The target is PrtN, a transcriptional regulator of pyocin genes from Gammaproteobacteria, and the binder is a nanobody of 119 residues.

Target sequence: MPRQETVELVYRIFGDVLVPLEQVRERWFRNLNKENFSKALACGRIALPVTTLDDSHKAMQFVALDHLAAYVDQRANQAG

Starting nanobody: QVQLVESGGGLVQAGGSLRLSCGASGTTYGIFYMGWYRQASGKQRELVASIFSSGVTLYADSVKGRFTISRDNAKNTVYLQMNSLKPEDTAVYYCKADRLVGSVVSRYWGQGTQVTVSS

This is the structural model for those sequences.
């Protein structure tokens, strides 16, 4: 479970409990263009679960806030 | 496929307490998020409190320390305990549930329950 401080921080950054995927890229993965970011998610190099509001190929993709917070805590624990 | 029914609203004096309930029925498996939002007259709907299926909670700054969200998994129900109520808390309170099946999210809202805090 992510730390409460991380959950609150991530909420202040993004302002929503279901965050559009492009916002996550723009804020935290700007070193990757959209194509490389998508590949990193698909191959599991970036361990973030992604979801859509419908199953069309044009559907916007999102990340739930608790998954974002857990990702941050996980990366902080791997600092070494 | 999911119906949300809120209850527990009403009129209360400032400093008082209310407990809101939101029961989910229908196809409830896959619900990963439930939350309370409120809309005061002439304002946009805002997040009040959230609880994820992971147990993670989140509160708006304006309600921290006064409101507590909790969940009864056996009843598919979330509660909002509202203490030390202020006139500024007056609003229609809405329950929201987000359901994830496969990769698709469906969003459900309740009809809302009025909370009025008099000075």
């Amino acid at each position: 479970m992510p730390r409460q401080e991380t959950v609150e921080l991530v909420y202040r950054i993004f302002g929503d409990v279901l965050v559009p995927l492009e916002q996550v890229r723009e804020r935290w993965f700007r070193n990757l263009n959209k194509e490389n970011f998508s590949k990193a998610l698909a191959c599991g190099r970036i361990a973030l679960p992604v979801t859509t509001l419908d199953d069309s190929h044009k559907a916007m993709q999102f990340v739930a806030l608790d998954h974002l917070a857990a990702y941050v805590d996980q990366r902080a624990n791997q600092a070494g | 496929q999911v119906q949300l029914v809120e209850s527990g609203g009403g009129l209360v004096q400032a400093g008082g307490s209310l407990r809101l309930s939101c029961g989910a029925s229908g196809t409830t498996y896959g619900i990963f998020y439930m939350g309370w939002y409120r809309q005061a007259s002439g304002k946009q709907r805002e997040l009040v409190a959230s609880i994820f299926s992971s147990g993670v909670t989140l509160y708006a700054d304006s309600v921290k320390g006064r409101f507590t969200i909790s969940r009864d998994n056996a009843k598919n129900t979330v509660y909002l305990q509202m203490n030390s109520l202020k006139p500024e808390d007056t609003a229609v309170y809405y329950c929201k549930a987000d359901r994830l099946v496969g990769s698709v999210v469906s969003r459900y809202w309740g009809q809302g329950t009025q909370v009025t805090v008099s000075s």

The site combines helical residues of the target, such as Val7, Glu8, Tyr11 and Asp66, with the strand residue Leu18 and loop residues that include Val17 and Val50 to Asp55. Numbering runs sequentially along each chain, without an antibody scheme. All structures and changes in binding described here are computed, and none has been checked by experiment. Each step mutates the template, meaning the best design so far.

## Step 1: Thr57Ile and Val104Ile

Together, Thr57Ile in CDR2 and Val104Ile in CDR3 are predicted to be helpful, and the variant becomes the template. The starting nanobody cannot be placed reliably on the target. Now Ile57 makes a backbone hydrogen bond with target Gln4, and Ile104 rests against target Asp54. Both mutations add nonpolar surface, but their contributions cannot be separated.

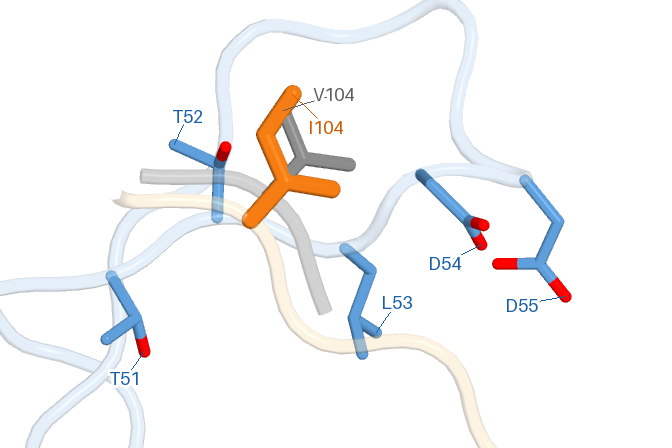
Val104Ile beside target Thr51 to Asp55, with the old side chain gray, the new one orange and the target's residues blue. Throughout, dashed lines are the polar contacts of just the one model drawn; the text counts only contacts that most of the models share.

## Step 2: Leu58Ile and Arg107Glu

Combining Leu58Ile in CDR2 with Arg107Glu in CDR3 ranks worse, so the template stays. Leu58 lies against target Glu8 and Tyr11, and Arg107 against target Leu18 and Leu53, whereas the variant has no dependable placement. Either the altered branching at 58 or the shorter, oppositely charged side chain at 107 could be responsible.

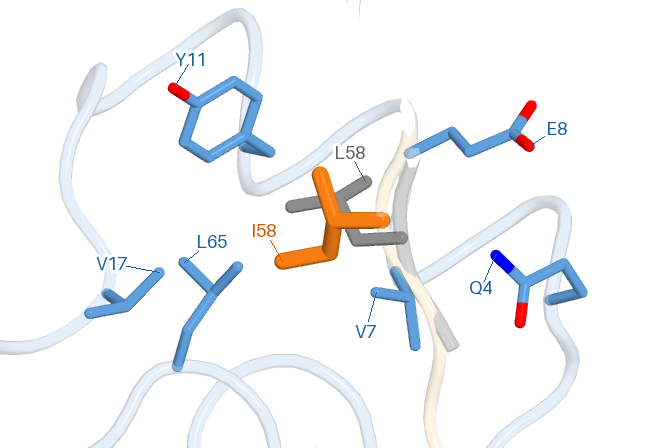
Leu58Ile near target Val7, Glu8 and Tyr11.

## Step 3: Ile104Tyr and Val105Phe

The predicted effect of Ile104Tyr with Val105Phe is strongly negative, and neither is kept. In the template's CDR3, Ile104 meets target Asp54, while Val105 touches target Leu18, Thr51 and Leu53 and pairs its backbone with that of Thr52. The variant's position is uncertain, perhaps because adjacent aromatic rings crowd this close approach.

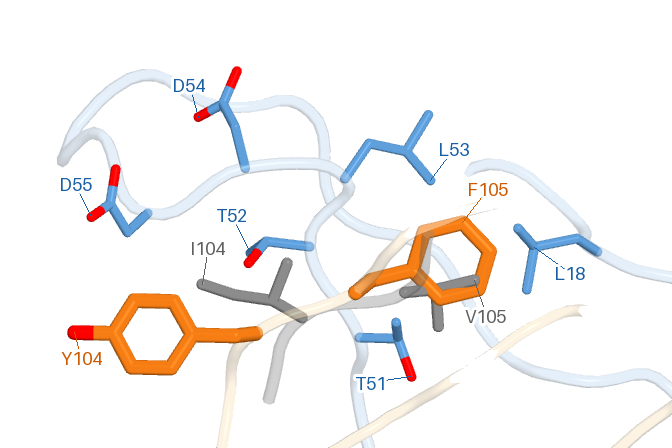
Val105Phe and Ile104Tyr with target Leu18 and Thr51 to Asp55.

## Step 4: Tyr33Phe and Leu58Phe

With Tyr33Phe in CDR1 and Leu58Phe, the nanobody is expected to be a much weaker binder, and both are dropped. Tyr33 normally touches target Val17, and Leu58 touches target Glu8 and Tyr11. No credible complex emerges, so the lost hydroxyl at 33 cannot be distinguished from the added bulk at 58.

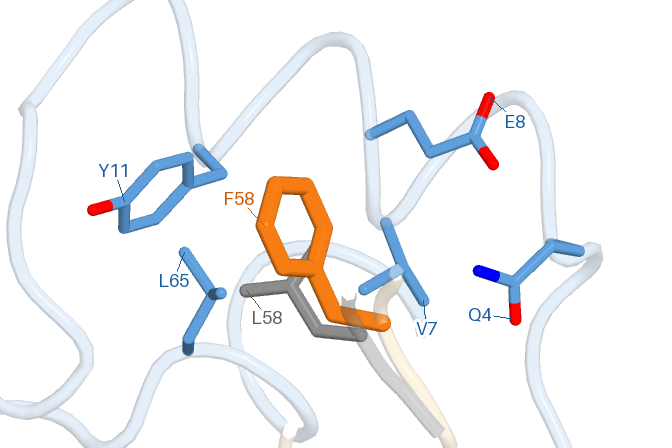
Leu58Phe beside target Glu8, Tyr11 and Leu65.

## Step 5: Ile57Thr and Ser103Tyr

Reversing an earlier mutation with Ile57Thr while adding Ser103Tyr in CDR3 ranks worse, leaving the template unchanged. Ile57 bonds to target Gln4 and Ser103 to target Thr52, both through backbone atoms. The variant cannot be positioned with confidence. Because the new residues still have those backbone groups, the contacts do not explain the result.

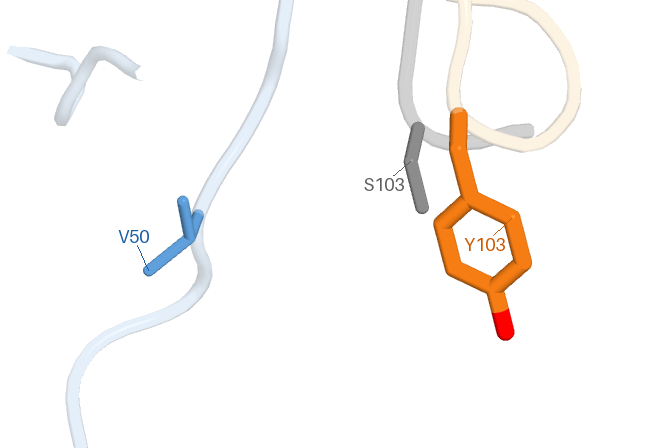
Ser103Tyr near target Val50, with the variant laid onto the earlier design's pose.

## Step 6: Ser54Asn and Leu58Phe

Ser54Asn and Leu58Phe, both in CDR2, are predicted to be very harmful together and are set aside. Ser54 hydrogen-bonds to target Asp66, and Leu58 sits against target Glu8 and Tyr11, but the variant finds no convincing arrangement. Asparagine can also donate a hydrogen bond, though at a different reach. Its effect is confounded with that of Phe58.

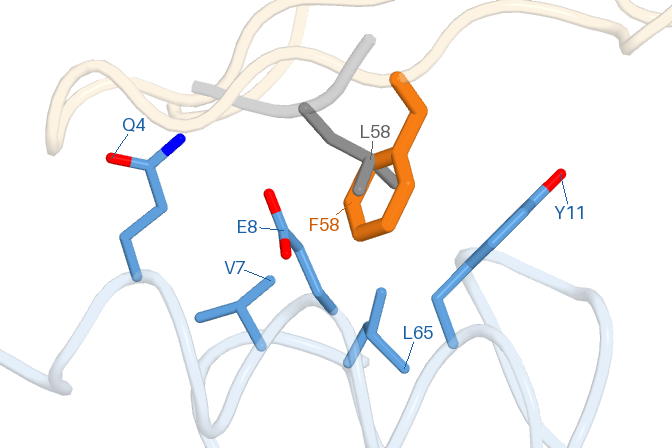
Leu58Phe among target Gln4, Val7, Glu8 and Tyr11.

## Step 7: Val56Arg and Ser106Tyr

Pairing Val56Arg in CDR2 with Ser106Tyr in CDR3 ranks far worse, and the template holds. Val56 nestles among target Met1, Pro2, Val7 and Asp66, while Ser106 hydrogen-bonds to target Asp54. The variant's placement is unreliable. Arginine may fit poorly in these largely nonpolar surroundings despite the nearby acid, or tyrosine may overshoot serine's partner.

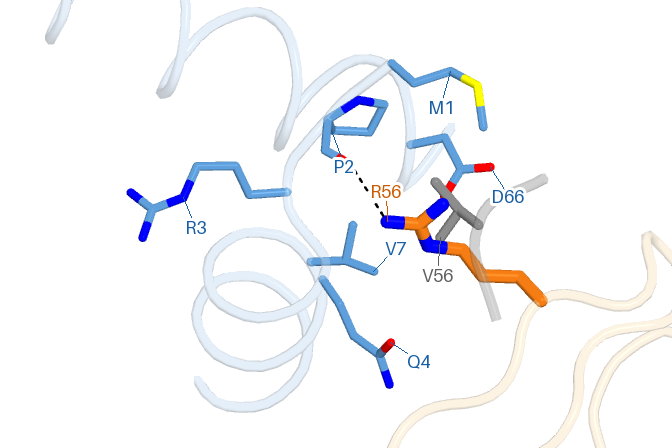
Val56Arg with target Met1, Pro2, Val7 and Asp66.

## Step 8: Gly55Trp and Leu58Met

A much weaker binder is expected from the CDR2 mutations Gly55Trp and Leu58Met, so neither is retained. Gly55 only grazes target Met1, and Leu58 contacts target Glu8 and Tyr11. The variant has no well-defined complex. Tryptophan could restrict a loop shape that glycine permits, and flexible methionine may not reproduce leucine's fit.

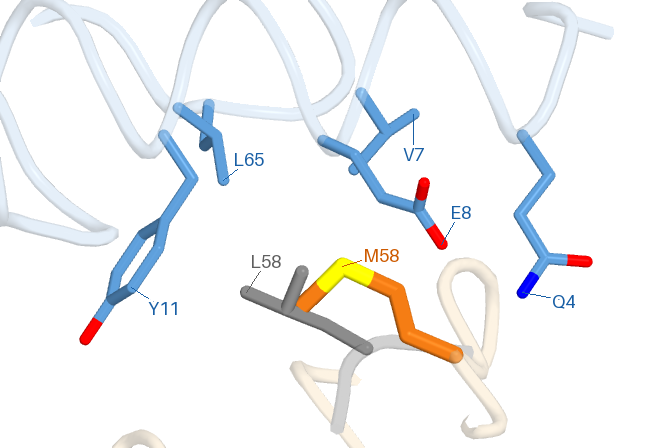
Leu58Met near target Val7, Glu8 and Tyr11.

## Step 9: Ser54Glu

On its own, Ser54Glu has a strongly negative predicted effect and is discarded. The serine hydrogen-bonds to target Asp66, whereas the glutamate variant cannot be placed reliably. Replacing a small hydrogen-bond donor with a longer, negative side chain probably both removes that bond and repels the aspartate.

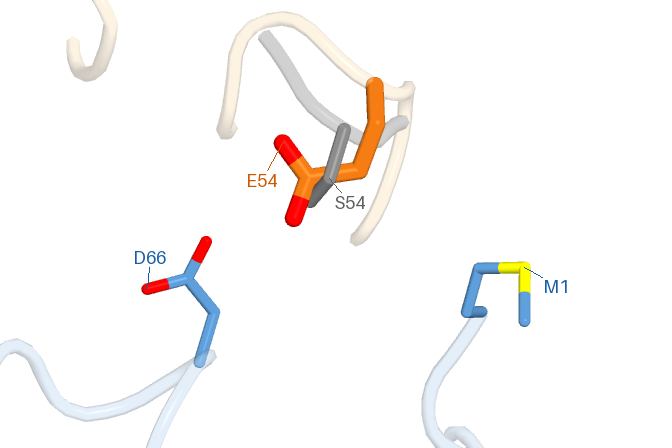
Ser54Glu beside target Met1 and Asp66.

## Step 10: Asp98Leu and Ser103Arg

The CDR3 pair Asp98Leu and Ser103Arg ranks far better and becomes the template. Asp98 merely brushes target Val17 and Leu18, while Leu98 settles against Leu18. Arg103 keeps the backbone pairing with target Thr52 but loses serine's additional hydrogen bond to it. Removing a charge beside a nonpolar patch is a plausible benefit, although neither mutation is tested alone.

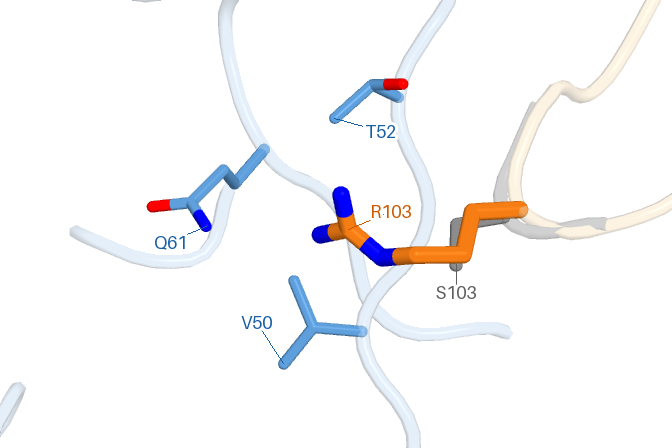
Ser103Arg near target Val50, Thr52 and Gln61.

## Step 11: Phe52Tyr and Arg103Leu

Phe52Tyr in CDR2 together with Arg103Leu is predicted to be very harmful, and the template is kept. Phe52 rests against target Val17 and Asp66, and Arg103 pairs with the backbone of target Thr52. The variant's orientation is unresolved. The added hydroxyl may be hard to accommodate, or leucine may suit the CDR3 loop less well.

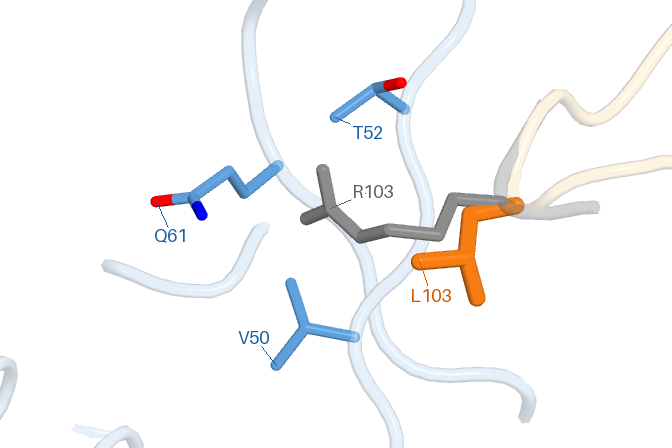
Arg103Leu near target Val50, Thr52 and Gln61, with the variant laid onto the earlier design's pose.

## Step 12: Ser54Glu

Repeated on the newer template, Ser54Glu ranks far worse and is again rejected. The hydrogen bond from Ser54 to target Asp66 gives way to a model with no trustworthy interface. The CDR3 mutations apparently cannot offset an acid facing another acid.

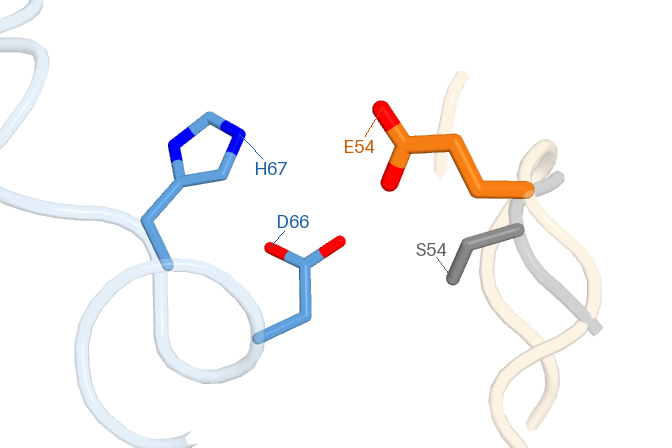
Ser54Glu near target Asp66 and His67.

## Step 13: Val105Thr

The predicted effect of Val105Thr is strongly positive, and it joins the template. Val105 touches target Leu18 and Thr51. Thr105 instead hydrogen-bonds with Thr51 through side-chain and backbone atoms and touches target Leu53, while the backbone pairing with target Thr52 persists. Nearby, binder Arg103 gains a backbone hydrogen bond to Thr51, and binder Leu100 loses contact with it. Threonine probably suits this spot because it keeps valine's shape while offering a hydroxyl to a polar neighbor.

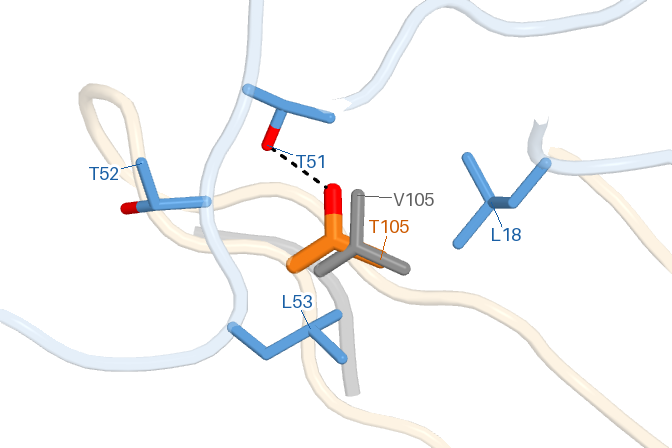
Val105Thr with target Leu18, Thr51, Thr52 and Leu53.

## Step 14: Thr105Tyr

Thr105Tyr is expected to give a much weaker binder, so threonine stays. Tyr105 keeps the backbone pairing with target Thr52 and touches target Leu18 and Leu53. However, the hydrogen bonds from binder positions 105 and 103 to target Thr51 disappear, and binder Leu100 returns to that residue. A hydroxyl seems useful here only when held close to the backbone.

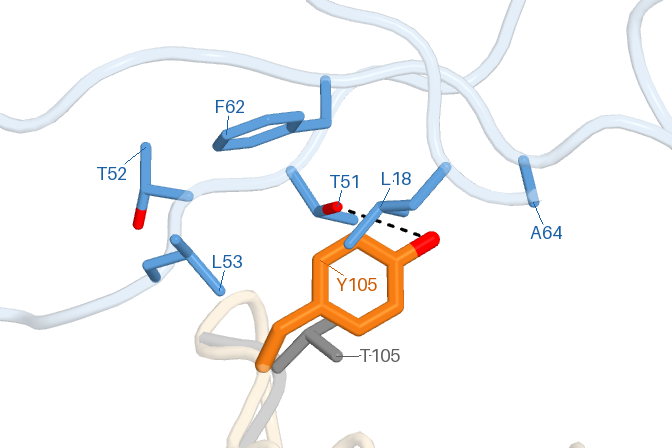
Thr105Tyr with target Leu18, Thr51 to Leu53, Phe62 and Ala64.

## Step 15: Leu58His

Leu58His alone ranks far worse and is not adopted. Leu58 now lies against target Val7, Glu8 and Tyr11, but the histidine variant has no reliable placement. A flat, polar ring probably fits this helical surface less well than leucine. This is the only mutation at 58 tested in isolation, and it agrees with the earlier paired ones.

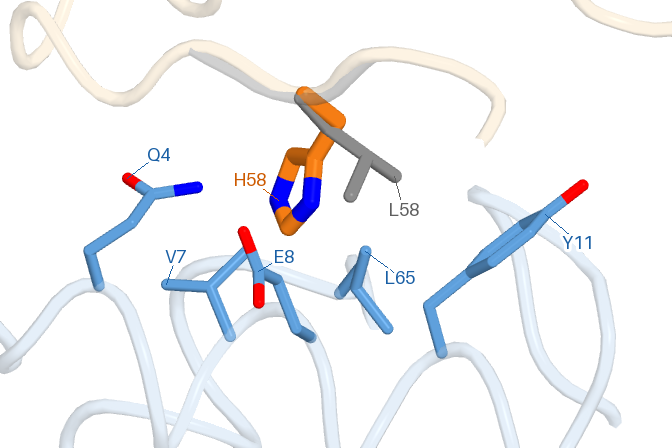
Leu58His near target Val7, Glu8 and Tyr11, with the variant laid onto the earlier design's pose.

## Step 16: Leu98Pro and Arg107Leu

Leu98Pro with Arg107Leu is predicted to be very harmful, and the template remains. Leu98 by now only skims target Val17, and Pro98 makes no lasting contact. Position 107 trades target Leu53 for Leu18 as the nanobody shifts. Binder Phe32 and Phe52 gain contacts with target Leu18 and Leu65, respectively, but binder Arg103 loses its bonds to target Thr51 and Thr52, and binder Ile104 leaves target Asp55. Proline may distort CDR3, though either mutation could drive the shift.

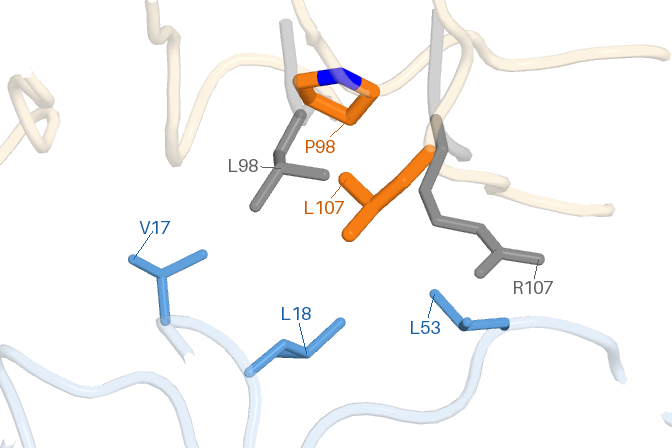
Arg107Leu and Leu98Pro near target Val17, Leu18 and Leu53.

## Step 17: Tyr33His

Tyr33His has a negative predicted effect, so tyrosine is retained. Both side chains touch target Val17, and the contacts alone therefore do not explain the difference. The smaller, more polar ring may cover the valine less effectively.

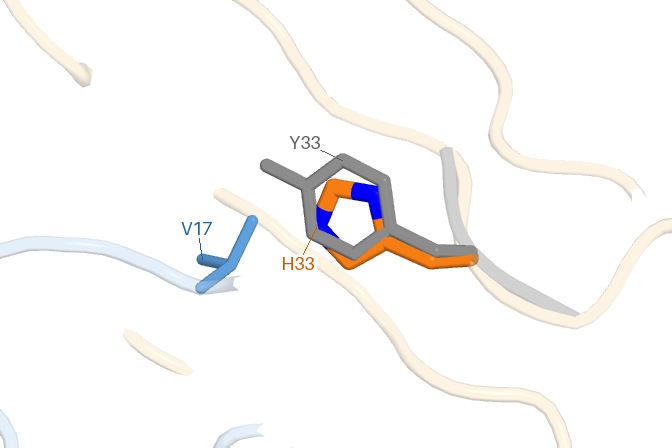
Tyr33His beside target Val17.

## Step 18: Phe52Tyr and Val56Ile

Together, Phe52Tyr and Val56Ile rank far worse and are left out. Tyr52 keeps target Asp66 but loses Val17. Ile56 keeps target Pro2 and Val7 but exchanges Asp66 for Met1. Binder Ser54 also touches Met1 and loses its hydrogen bond to Asp66, while binder Thr105 and Arg107 gain contact with target Leu18. The extra bulk may displace CDR2 from Asp66, a loss that the new contacts apparently do not repay.

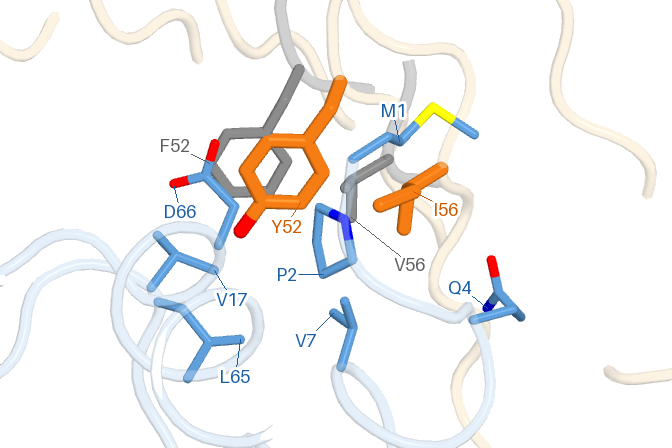
Val56Ile and Phe52Tyr with target Met1, Pro2, Val7, Val17 and Asp66.

## What the target asks of a binder

The best design is the template from step 13, carrying Thr57Ile, Asp98Leu, Ser103Arg, Val104Ile and Val105Thr. It ranks far better than the start, and its interface is predicted with confidence.

Final nanobody: QVQLVESGGGLVQAGGSLRLSCGASGTTYGIFYMGWYRQASGKQRELVASIFSSGVILYADSVKGRFTISRDNAKNTVYLQMNSLKPEDTAVYYCKALRLVGRITSRYWGQGTQVTVSS

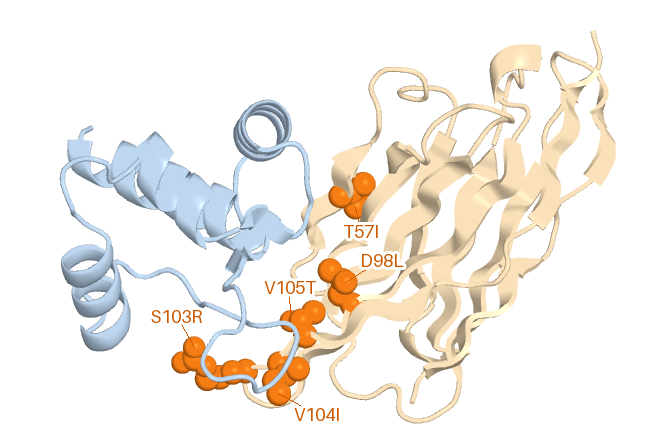
The whole final complex, with the target pale blue, the binder pale orange and side chains that differ from the start as orange spheres.

In CDR2, the predictions favor a small hydrogen-bond donor, Ser54, facing target Asp66, and Leu58 against target Val7, Glu8 and Tyr11. Nonpolar Phe52 and Val56 flank the serine, and Ile57 makes a backbone hydrogen bond with target Gln4. In CDR1, tyrosine is preferred to histidine at 33, over target Val17. The framework adds Leu47 against target Tyr11 and a salt bridge from Lys64 to target Glu8, though neither position is varied.

In CDR3, the predictions favor backbone pairing of Arg103 and Thr105 with target Thr52, together with a compact, hydroxyl-bearing side chain at 105 for target Thr51. Ile104 covers target Leu53 to Asp55, and Arg107 touches Leu53. Support for Ile57, Leu98, Arg103 and Ile104 comes only from paired mutations.

The predictions argue against an acid at binder position 54, a polar ring at 58 and a large aromatic at 105. They also disfavor combinations that enlarge 52 and 56 or shift CDR3, since added nonpolar contacts do not appear to compensate for lost hydrogen bonds to target Thr51, Thr52 or Asp66.